A nanobody against Regulator of sigma D

A phenylalanine stands on a helix of the bacterial protein Regulator of sigma D, an oily ring in a site otherwise rich in acidic side chains. We follow a series of nanobody designs against this site. Every structure and every verdict on binding here comes from prediction, and none from measurement.

The target sequence is: MLTKLEQTKQALAGKHKAIDDWLDARQALLVEYMRLAGLTPARTKQRCLPKQEELQHFCDRLVDYVSAGHFEIYHHVVTAFEQASGETLELAKRIYPHIRATTEFALEFNDKYSDADEAQLLLLDDDLNELGPVLEDRFKQEDRLVKALHVVEFLSAQQA

The starting nanobody is: QVQLQESGGGLVQAGGSLRLSCAASGRGSRFLAMGWYRQAPGKEREFVATIIGTRVTDYADSVKGRFTISRDNAKNTVYLQMNSLKPEDTAVYYCAATNSPRFLDGDYSPENVDYWGQGTQVTVSS

This is the structural model for those sequences.
Amino acid sequence: MLTKLEQTKQALAGKHKAIDDWLDARQALLVEYMRLAGLTPARTKQRCLPKQEELQHFCDRLVDYVSAGHFEIYHHVVTAFEQASGETLELAKRIYPHIRATTEFALEFNDKYSDADEAQLLLLDDDLNELGPVLEDRFKQEDRLVKALHVVEFLSAQQA
Amino acid sequence: QVQLQESGGGLVQAGGSLRLSCAASGRGSRFLAMGWYRQAPGKEREFVATIIGTRVTDYADSVKGRFTISRDNAKNTVYLQMNSLKPEDTAVYYCAATNSPRFLDGDYSPENVDYWGQGTQVTVSS
């Protein structure tokens, strides 16, 4: 009995911890994005281009962020919505294709820039300008899922 | 071009350990995912483990808790630590690398792998 209760508490804490870690990764990704975007003025970038290691690190963070969404977060959110109501599940089904499209955009960016040569680095400022709005849209859709999860959890607590 | 260099295979007694390495080199060799597959004689190649990006890992049920995949990004090298080896683990182990987004869906079918290593023999004696 006590072991079952402790196992349930650990599962709930694990879910909240996974979401917290994921949102911390988003913040870290945004910090690195802003740093690269500020370091890459279009005309003068040849003199101020980022080091290859800095760009590779950003790409690693980008891939890690979008991957965590697919494996750790969306699974938890979908499972909770299936237990709650069909309306929240239909929201997730409508949102997921949009998130998937931004994932593929991020993966294309990684493919281009994780091992870029000097010619590709001259294109970085334009591609970062395209990536920014894509990430912003993704974060908006992800926030809709997290908000819906909080509503489901609130309603469940009221029924107890 | 892209090259995957495997090492670390060999003969080991049941209950023993081995560590496989796969170094990726060449232009375009920083993949979305890398992993390990194995093929026993007369069987189809099967998924063992993958690392996606630098942190997300997944394993076949038959090796969970015994095998650990990891990555050294500075060396662009992936490792498979194999503990508590069984005779059933005897196979040729192949390094795999891919940019396929199917790995984000948990679809590790060999058809979704872009590059294969040459394979390294692992033999577990009873």
């Amino acid at each position: 009995m006590l072991t079952k209760l402790e196992q349930t508490k650990q599962a709930l804490a694990g879910k909240h911890k996974a979401i917290d870690d994921w949102l911390d990764a988003r913040q870290a990704l945004l910090v690195e994005y802003m740093r690269l975007a500020g370091l890459t003025p279009a005309r003068t970038k040849q003199r101020c281009l980022p080091k290859q290691e800095e760009l590779q690190h950003f790409c690693d963070r980008l891939v890690d962020y979008v991957s965590a969404g697919h494996f750790e977060i969306y699974h938890h959110v979908v499972t909770a919505f299936e237990q709650a109501s069909g309306e929240t599940l239909e929201l997730a089904k409508r949102i997921y294709p949009h998130i998937r499209a931004t994932t593929e955009f991020a993966l294309e960016f990684n493919d281009k820039y994780s091992d870029a040569d000097e010619a590709q680095l001259l294109l970085l400022d334009d591609d970062l300008n395209e990536l920014g709005p894509v990430l912003e849209d993704r974060f908006k859709q992800e926030d809709r899922l997290v908000k819906a999860l909080h509503v489901v959890e609130f309603l469940s607590a009221q029924q107890a | 071009q892209v090259q995957l260099q495997e090492s670390g295979g060999g003969l080991v007694q049941a209950g023993g350990s081995l560590r496989l390495s796969c170094a990726a080199s060449g232009r375009g060799s920083r993949f979305l995912a890398m992993g390990w597959y194995r093929q026993a004689p007369g069987k189809e190649r099967e998924f063992v483990a993958t690392i996606i990006g630098t942190r997300v890992t997944d394993y076949a049920d038959s090796v969970k808790g015994r095998f650990t995949i990891s990555r050294d990004n500075a060396k662009n090298t992936v490792y498979l630590q194999m503990n508590s080896l069984k005779p059933e683990d005897t196979a040729v182990y192949y390094c795999a690398a891919t940019n396929s987004p199917r790995f984000l869906d948990g679809d590790y079918s060999p058809e979704n792998v872009d590059y294969w290593g040459q394979g390294t023999q692992v033999t577990v004696s009873s």

Numbering runs sequentially along each chain, without an antibody scheme. At the start, the binder's CDR2 loop rests on the target's phenylalanine, F71, and on D60 and D64. CDR1 lies near target L107 and S114, while CDR3 reaches target S67, H70, R100 and D111.

If the starting design acquires V56L and G106V, which way does binding move? Upward, the prediction says. In CDR2, the longer L56 keeps its contact with target F71 and adds S67. In CDR3, V106 meets F71 where glycine had no stable contact, although binder R27 loses a hydrogen bond to the backbone of target D115. Covering the ring more fully probably helps, but neither change can be credited alone. Both are carried forward.

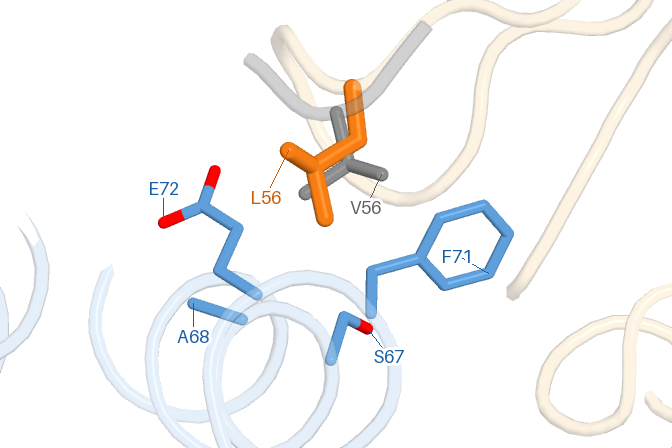
V56L beside target S67, A68, F71 and E72, with the old side chain in gray, the new one in orange and target residues in blue. Here and below, any dashes link polar atoms that lie close in one sampled model; the description keeps to bonds found in a majority of the models.

Relative to the best design so far, would L104I be expected to raise or lower binding? Lower it, by a lot. The CDR3 leucine sits against target S67 and H70, whereas with isoleucine the binder cannot be placed reliably. The two are the same size, so branching close to the backbone may be the difficulty.

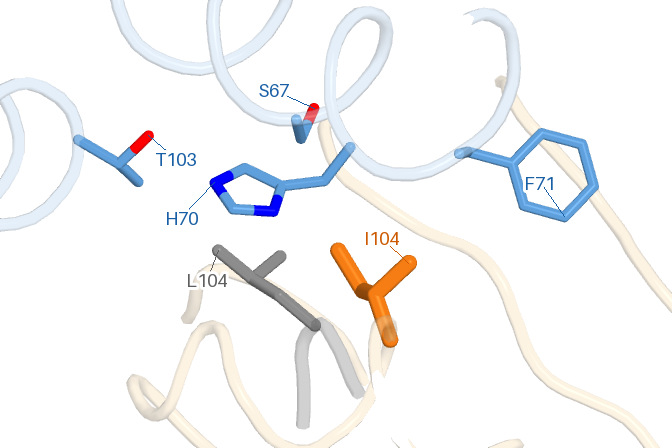
L104I with target S67, H70, F71 and T103.

Does binding survive D105I intact? No, it is predicted to weaken. This CDR3 aspartate forms a salt bridge with target R100 and a hydrogen bond with Y96. Isoleucine can make neither, and its new contact with target Y74 apparently does not repay the loss.

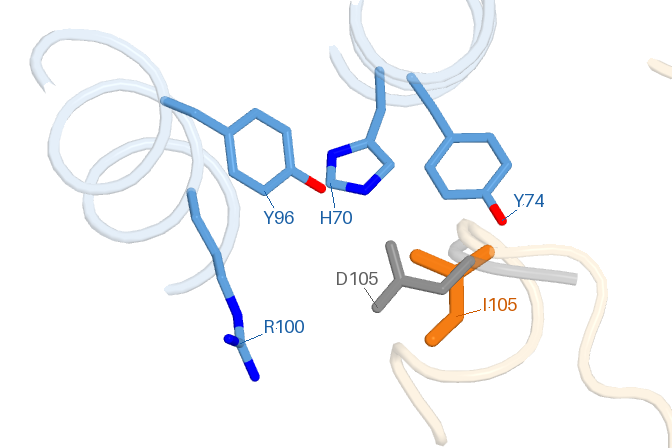
D105I among target H70, Y74, Y96 and R100.

Should P101R count as a gain in binding? Yes, a computed gain. The CDR3 proline only grazes target R100 and E104. Arginine forms salt bridges with target E104 and D111 and lies against L107, a natural match for a long side chain with a positive tip. The change stays.

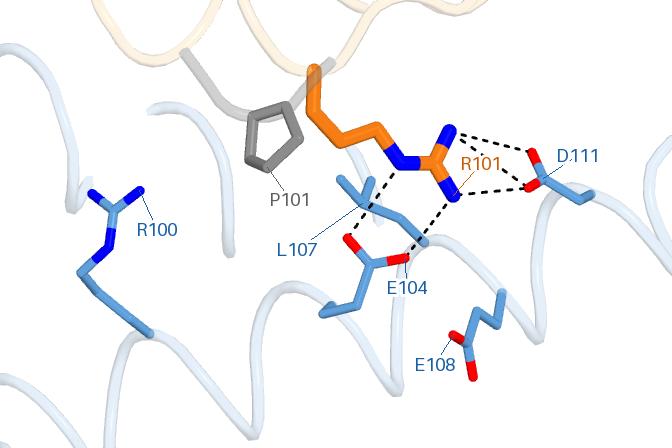
P101R facing target R100, E104, L107, E108 and D111.

Does R101G leave affinity intact? No, predicted affinity drops. Glycine gives up the salt bridges and merely brushes target R100 and L107. This suggests that the earlier gain comes from arginine's side chain, beyond simply removing proline.

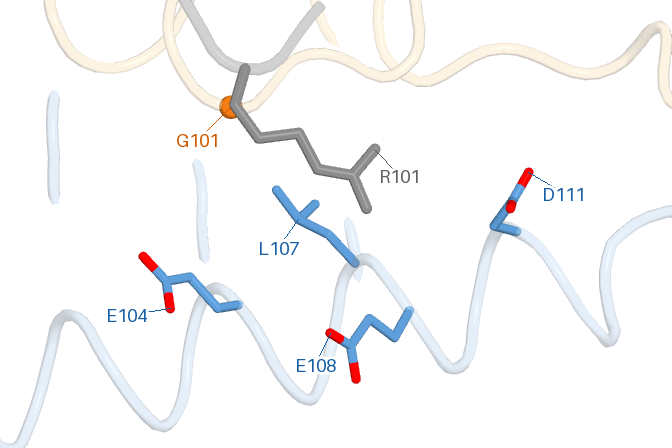
R101G opposite target E104, L107, E108 and D111.

Suppose the best design so far acquires D105E: where does binding go? Most likely up, according to the prediction. Aspartate at this point holds only its salt bridge to target R100. Glutamate, one carbon longer, keeps that bridge, hydrogen-bonds to target Y96 and leans on Y74. The same charge with more reach seems to suit this spot, and E105 is kept.

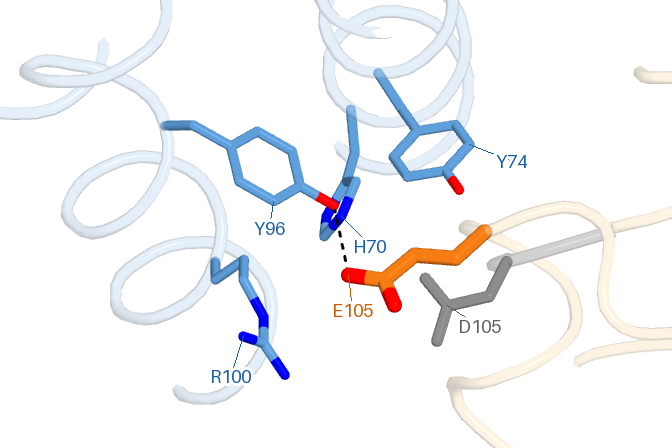
D105E with target H70, Y74, Y96 and R100.

Would E105W together with V106G raise or lower modelled binding? Lower it. Tryptophan rests on target H70 and R100 but gives up glutamate's salt bridge and hydrogen bond, while glycine leaves target F71 and Y74. Either CDR3 loss could be responsible.

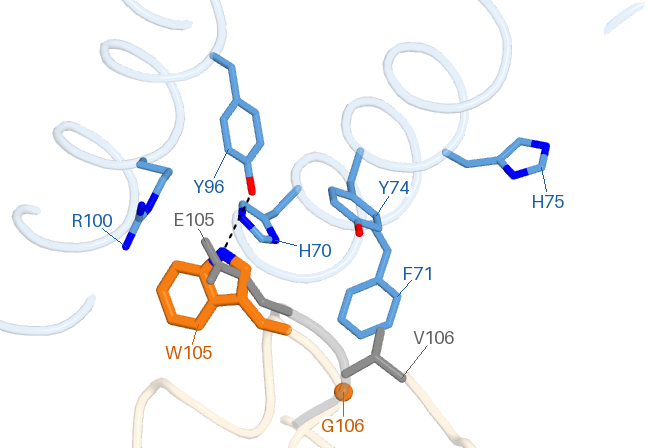
E105W and V106G with target H70, F71, Y74, H75, Y96 and R100.

Does binding come through L104F unharmed? No, it is predicted to weaken sharply. Phenylalanine still touches target S67 and H70 and even adds L107, but binder I52 comes off target F71, and binder R30 off S114. The larger ring may shift the whole nanobody. Taken with isoleucine, this points to a need for leucine's particular shape.

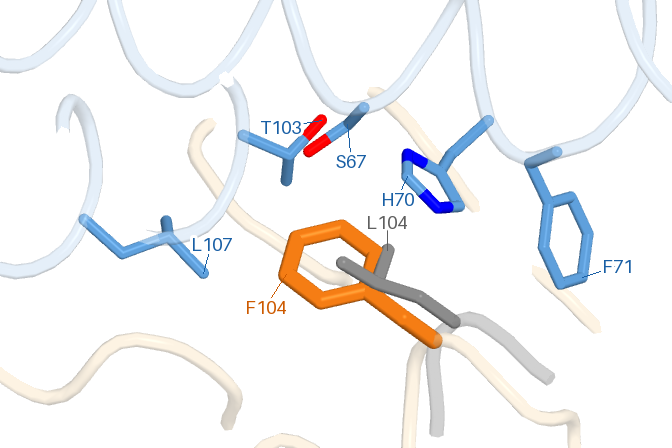
L104F beside target S67, H70, F71, T103 and L107.

Is the design with R27K and I52S one that gains binding? No, it shows a large predicted loss. In CDR1, arginine's salt bridge to target D117 gives way to a lysine that skims D115. In CDR2, the small, polar serine abandons target F71 and scarcely reaches D64. Binder R101 also loses its bridge to target D111. The blame cannot be divided between the changes.

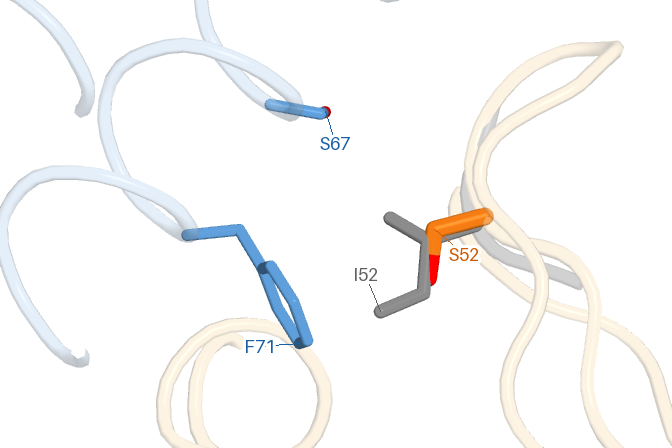
I52S near target S67 and F71.

Is affinity preserved when I52S comes with D58M? No, it is expected to fall. Methionine, also in CDR2, touches target F71 as aspartate did, but serine again leaves the ring. Some contacts appear elsewhere, while binder R101 loses target D111 and binder V106 loses target Y74. I52S is the common suspect in these two designs, though it is never tested alone.

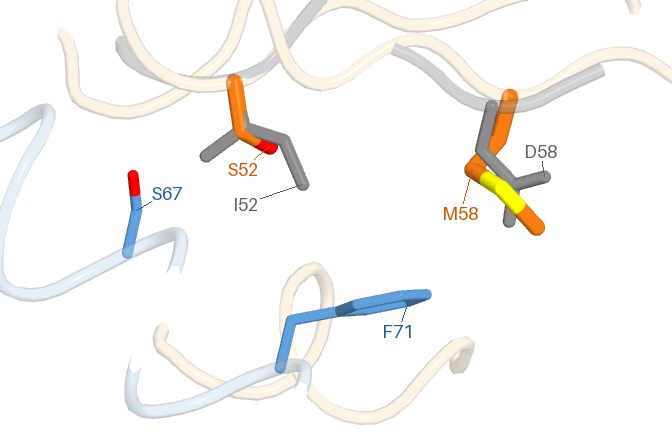
I52S and D58M near target S67 and F71.

With R30S, which direction does predicted binding take? Probably neither; it stays about flat. This CDR1 arginine bridges to target D60 and rests on S114, whereas serine only grazes N110 and S114. The bridges from binder R27 to target D117 and binder R101 to target D111 go too. The contacts do not explain why this costs so little, and R30 remains.

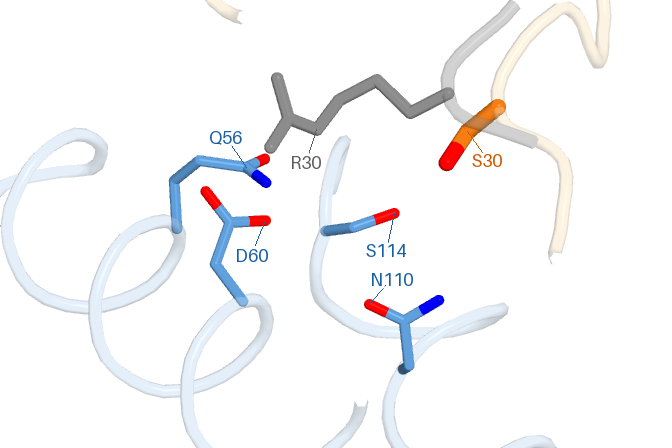
R30S with target Q56, D60, N110 and S114.

Should we expect R27N with R101Y to raise or lower binding? Lower it, in the prediction. Asparagine loses the bridge to target D117. Tyrosine touches and hydrogen-bonds to target R100, in place of arginine's hold on E104, L107 and D111. Since the D117 bridge has just proved dispensable in another design, position 101 is the likelier cause.

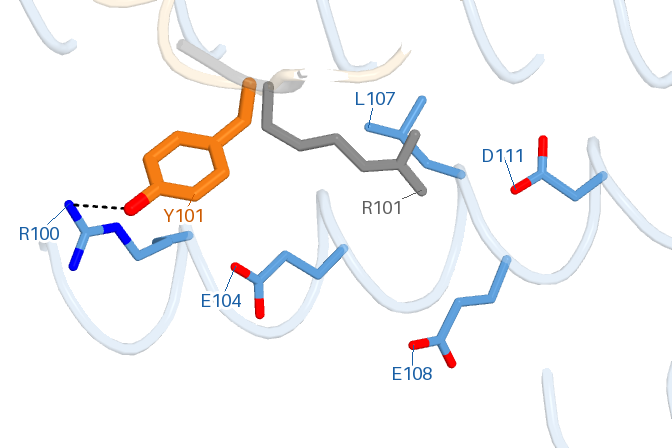
R101Y facing target R100, E104, L107, E108 and D111.

Does binding survive T54S? Yes, computed binding is about the same. Serine keeps this CDR2 position's backbone and side-chain hydrogen bonds to target D64, while shedding threonine's packing against D60 and D64. The hydroxyl seems to matter more than the methyl group. With no gain, T54 stays.

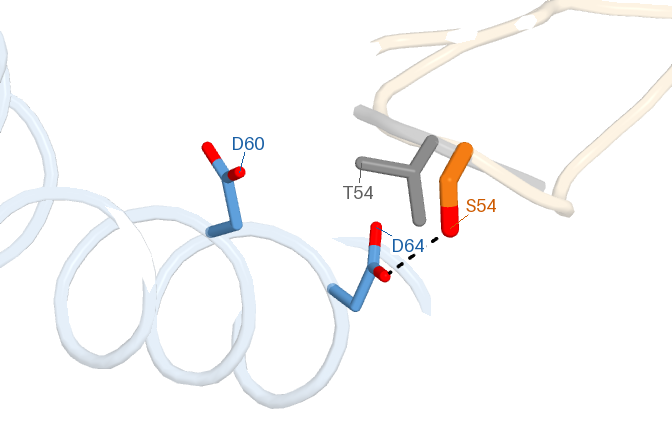
T54S beside target D60 and D64.

Should Y108G be considered a gain in binding? No, the predicted loss is large. This CDR3 tyrosine hardly meets target F71, and glycine has no lasting contact, so direct contacts explain little. But binder L104 slips off target S67 and binder T54 off D60, hinting that tyrosine supports the shape of the loops.

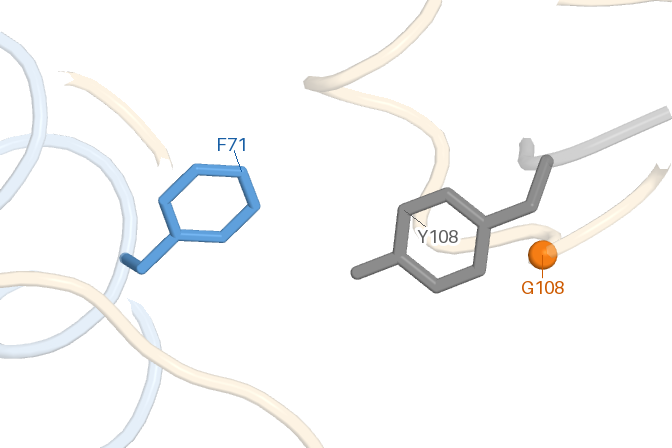
Y108G near target F71.

Does G53S leave affinity as it is? No, modelled affinity drops. The CDR2 glycine lightly touches target V63 and D64; serine presses on both and hydrogen-bonds to D64. Yet binder L32 loses target L107. Perhaps there is too little room for a side chain, so added contacts here spoil the fit elsewhere.

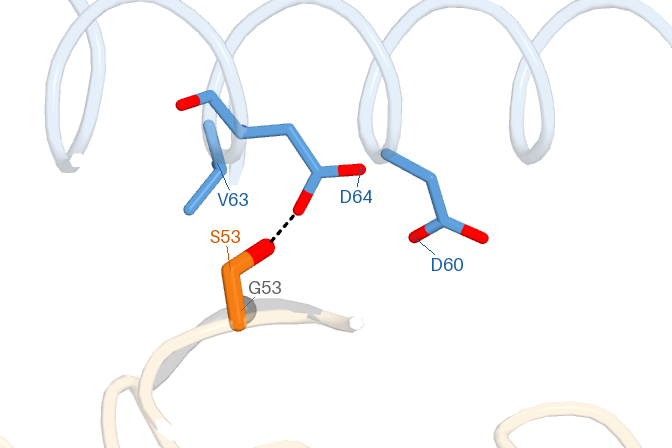
G53S against target D60, V63 and D64.

If the best design so far takes on Y108L, which way does binding move? Downward, the prediction says. Leucine lacks even tyrosine's faint touch on target F71, and binder I52 loses that ring too. The drop is milder than with glycine, as we might expect if bulk partly replaces tyrosine's support.

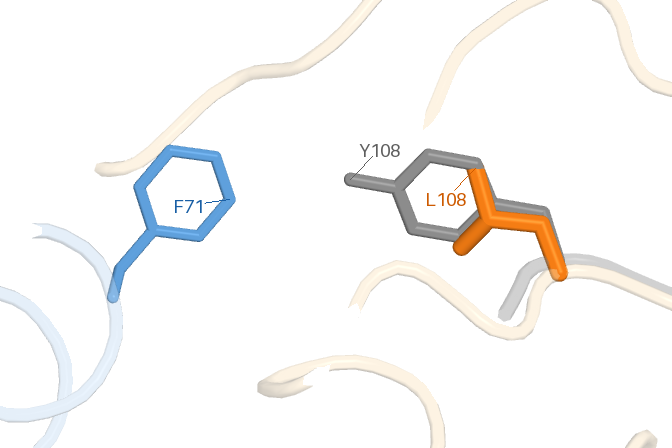
Y108L near target F71.

The best design overall carries V56L, P101R, D105E and G106V, and its predicted binding ranks far above the start, with a confidently modelled interface.

Its sequence is: QVQLQESGGGLVQAGGSLRLSCAASGRGSRFLAMGWYRQAPGKEREFVATIIGTRLTDYADSVKGRFTISRDNAKNTVYLQMNSLKPEDTAVYYCAATNSRRFLEVDYSPENVDYWGQGTQVTVSS

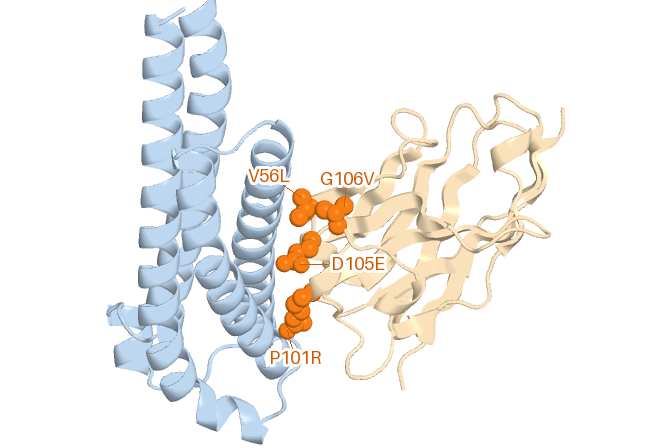
The whole final complex, with the target in pale blue, the binder in pale orange and side chains that differ from the start as orange spheres.

So what does this target want? The predictions favor hydrophobic cover for target F71, supplied by binder I52, L56 and V106, and a leucine at binder position 104 against target S67 and H70. They favor long, complementary charges: arginine at 101 for target E104 and D111, and glutamate at 105 for target R100 and Y96. They also prefer the binder to keep glycine at 53 and tyrosine at 108, while tolerating serine at 30 or 54. They argue against reshaping L104, removing the charge at 101 or 105, shrinking the side chains around target F71, and assuming that an extra contact means a better design.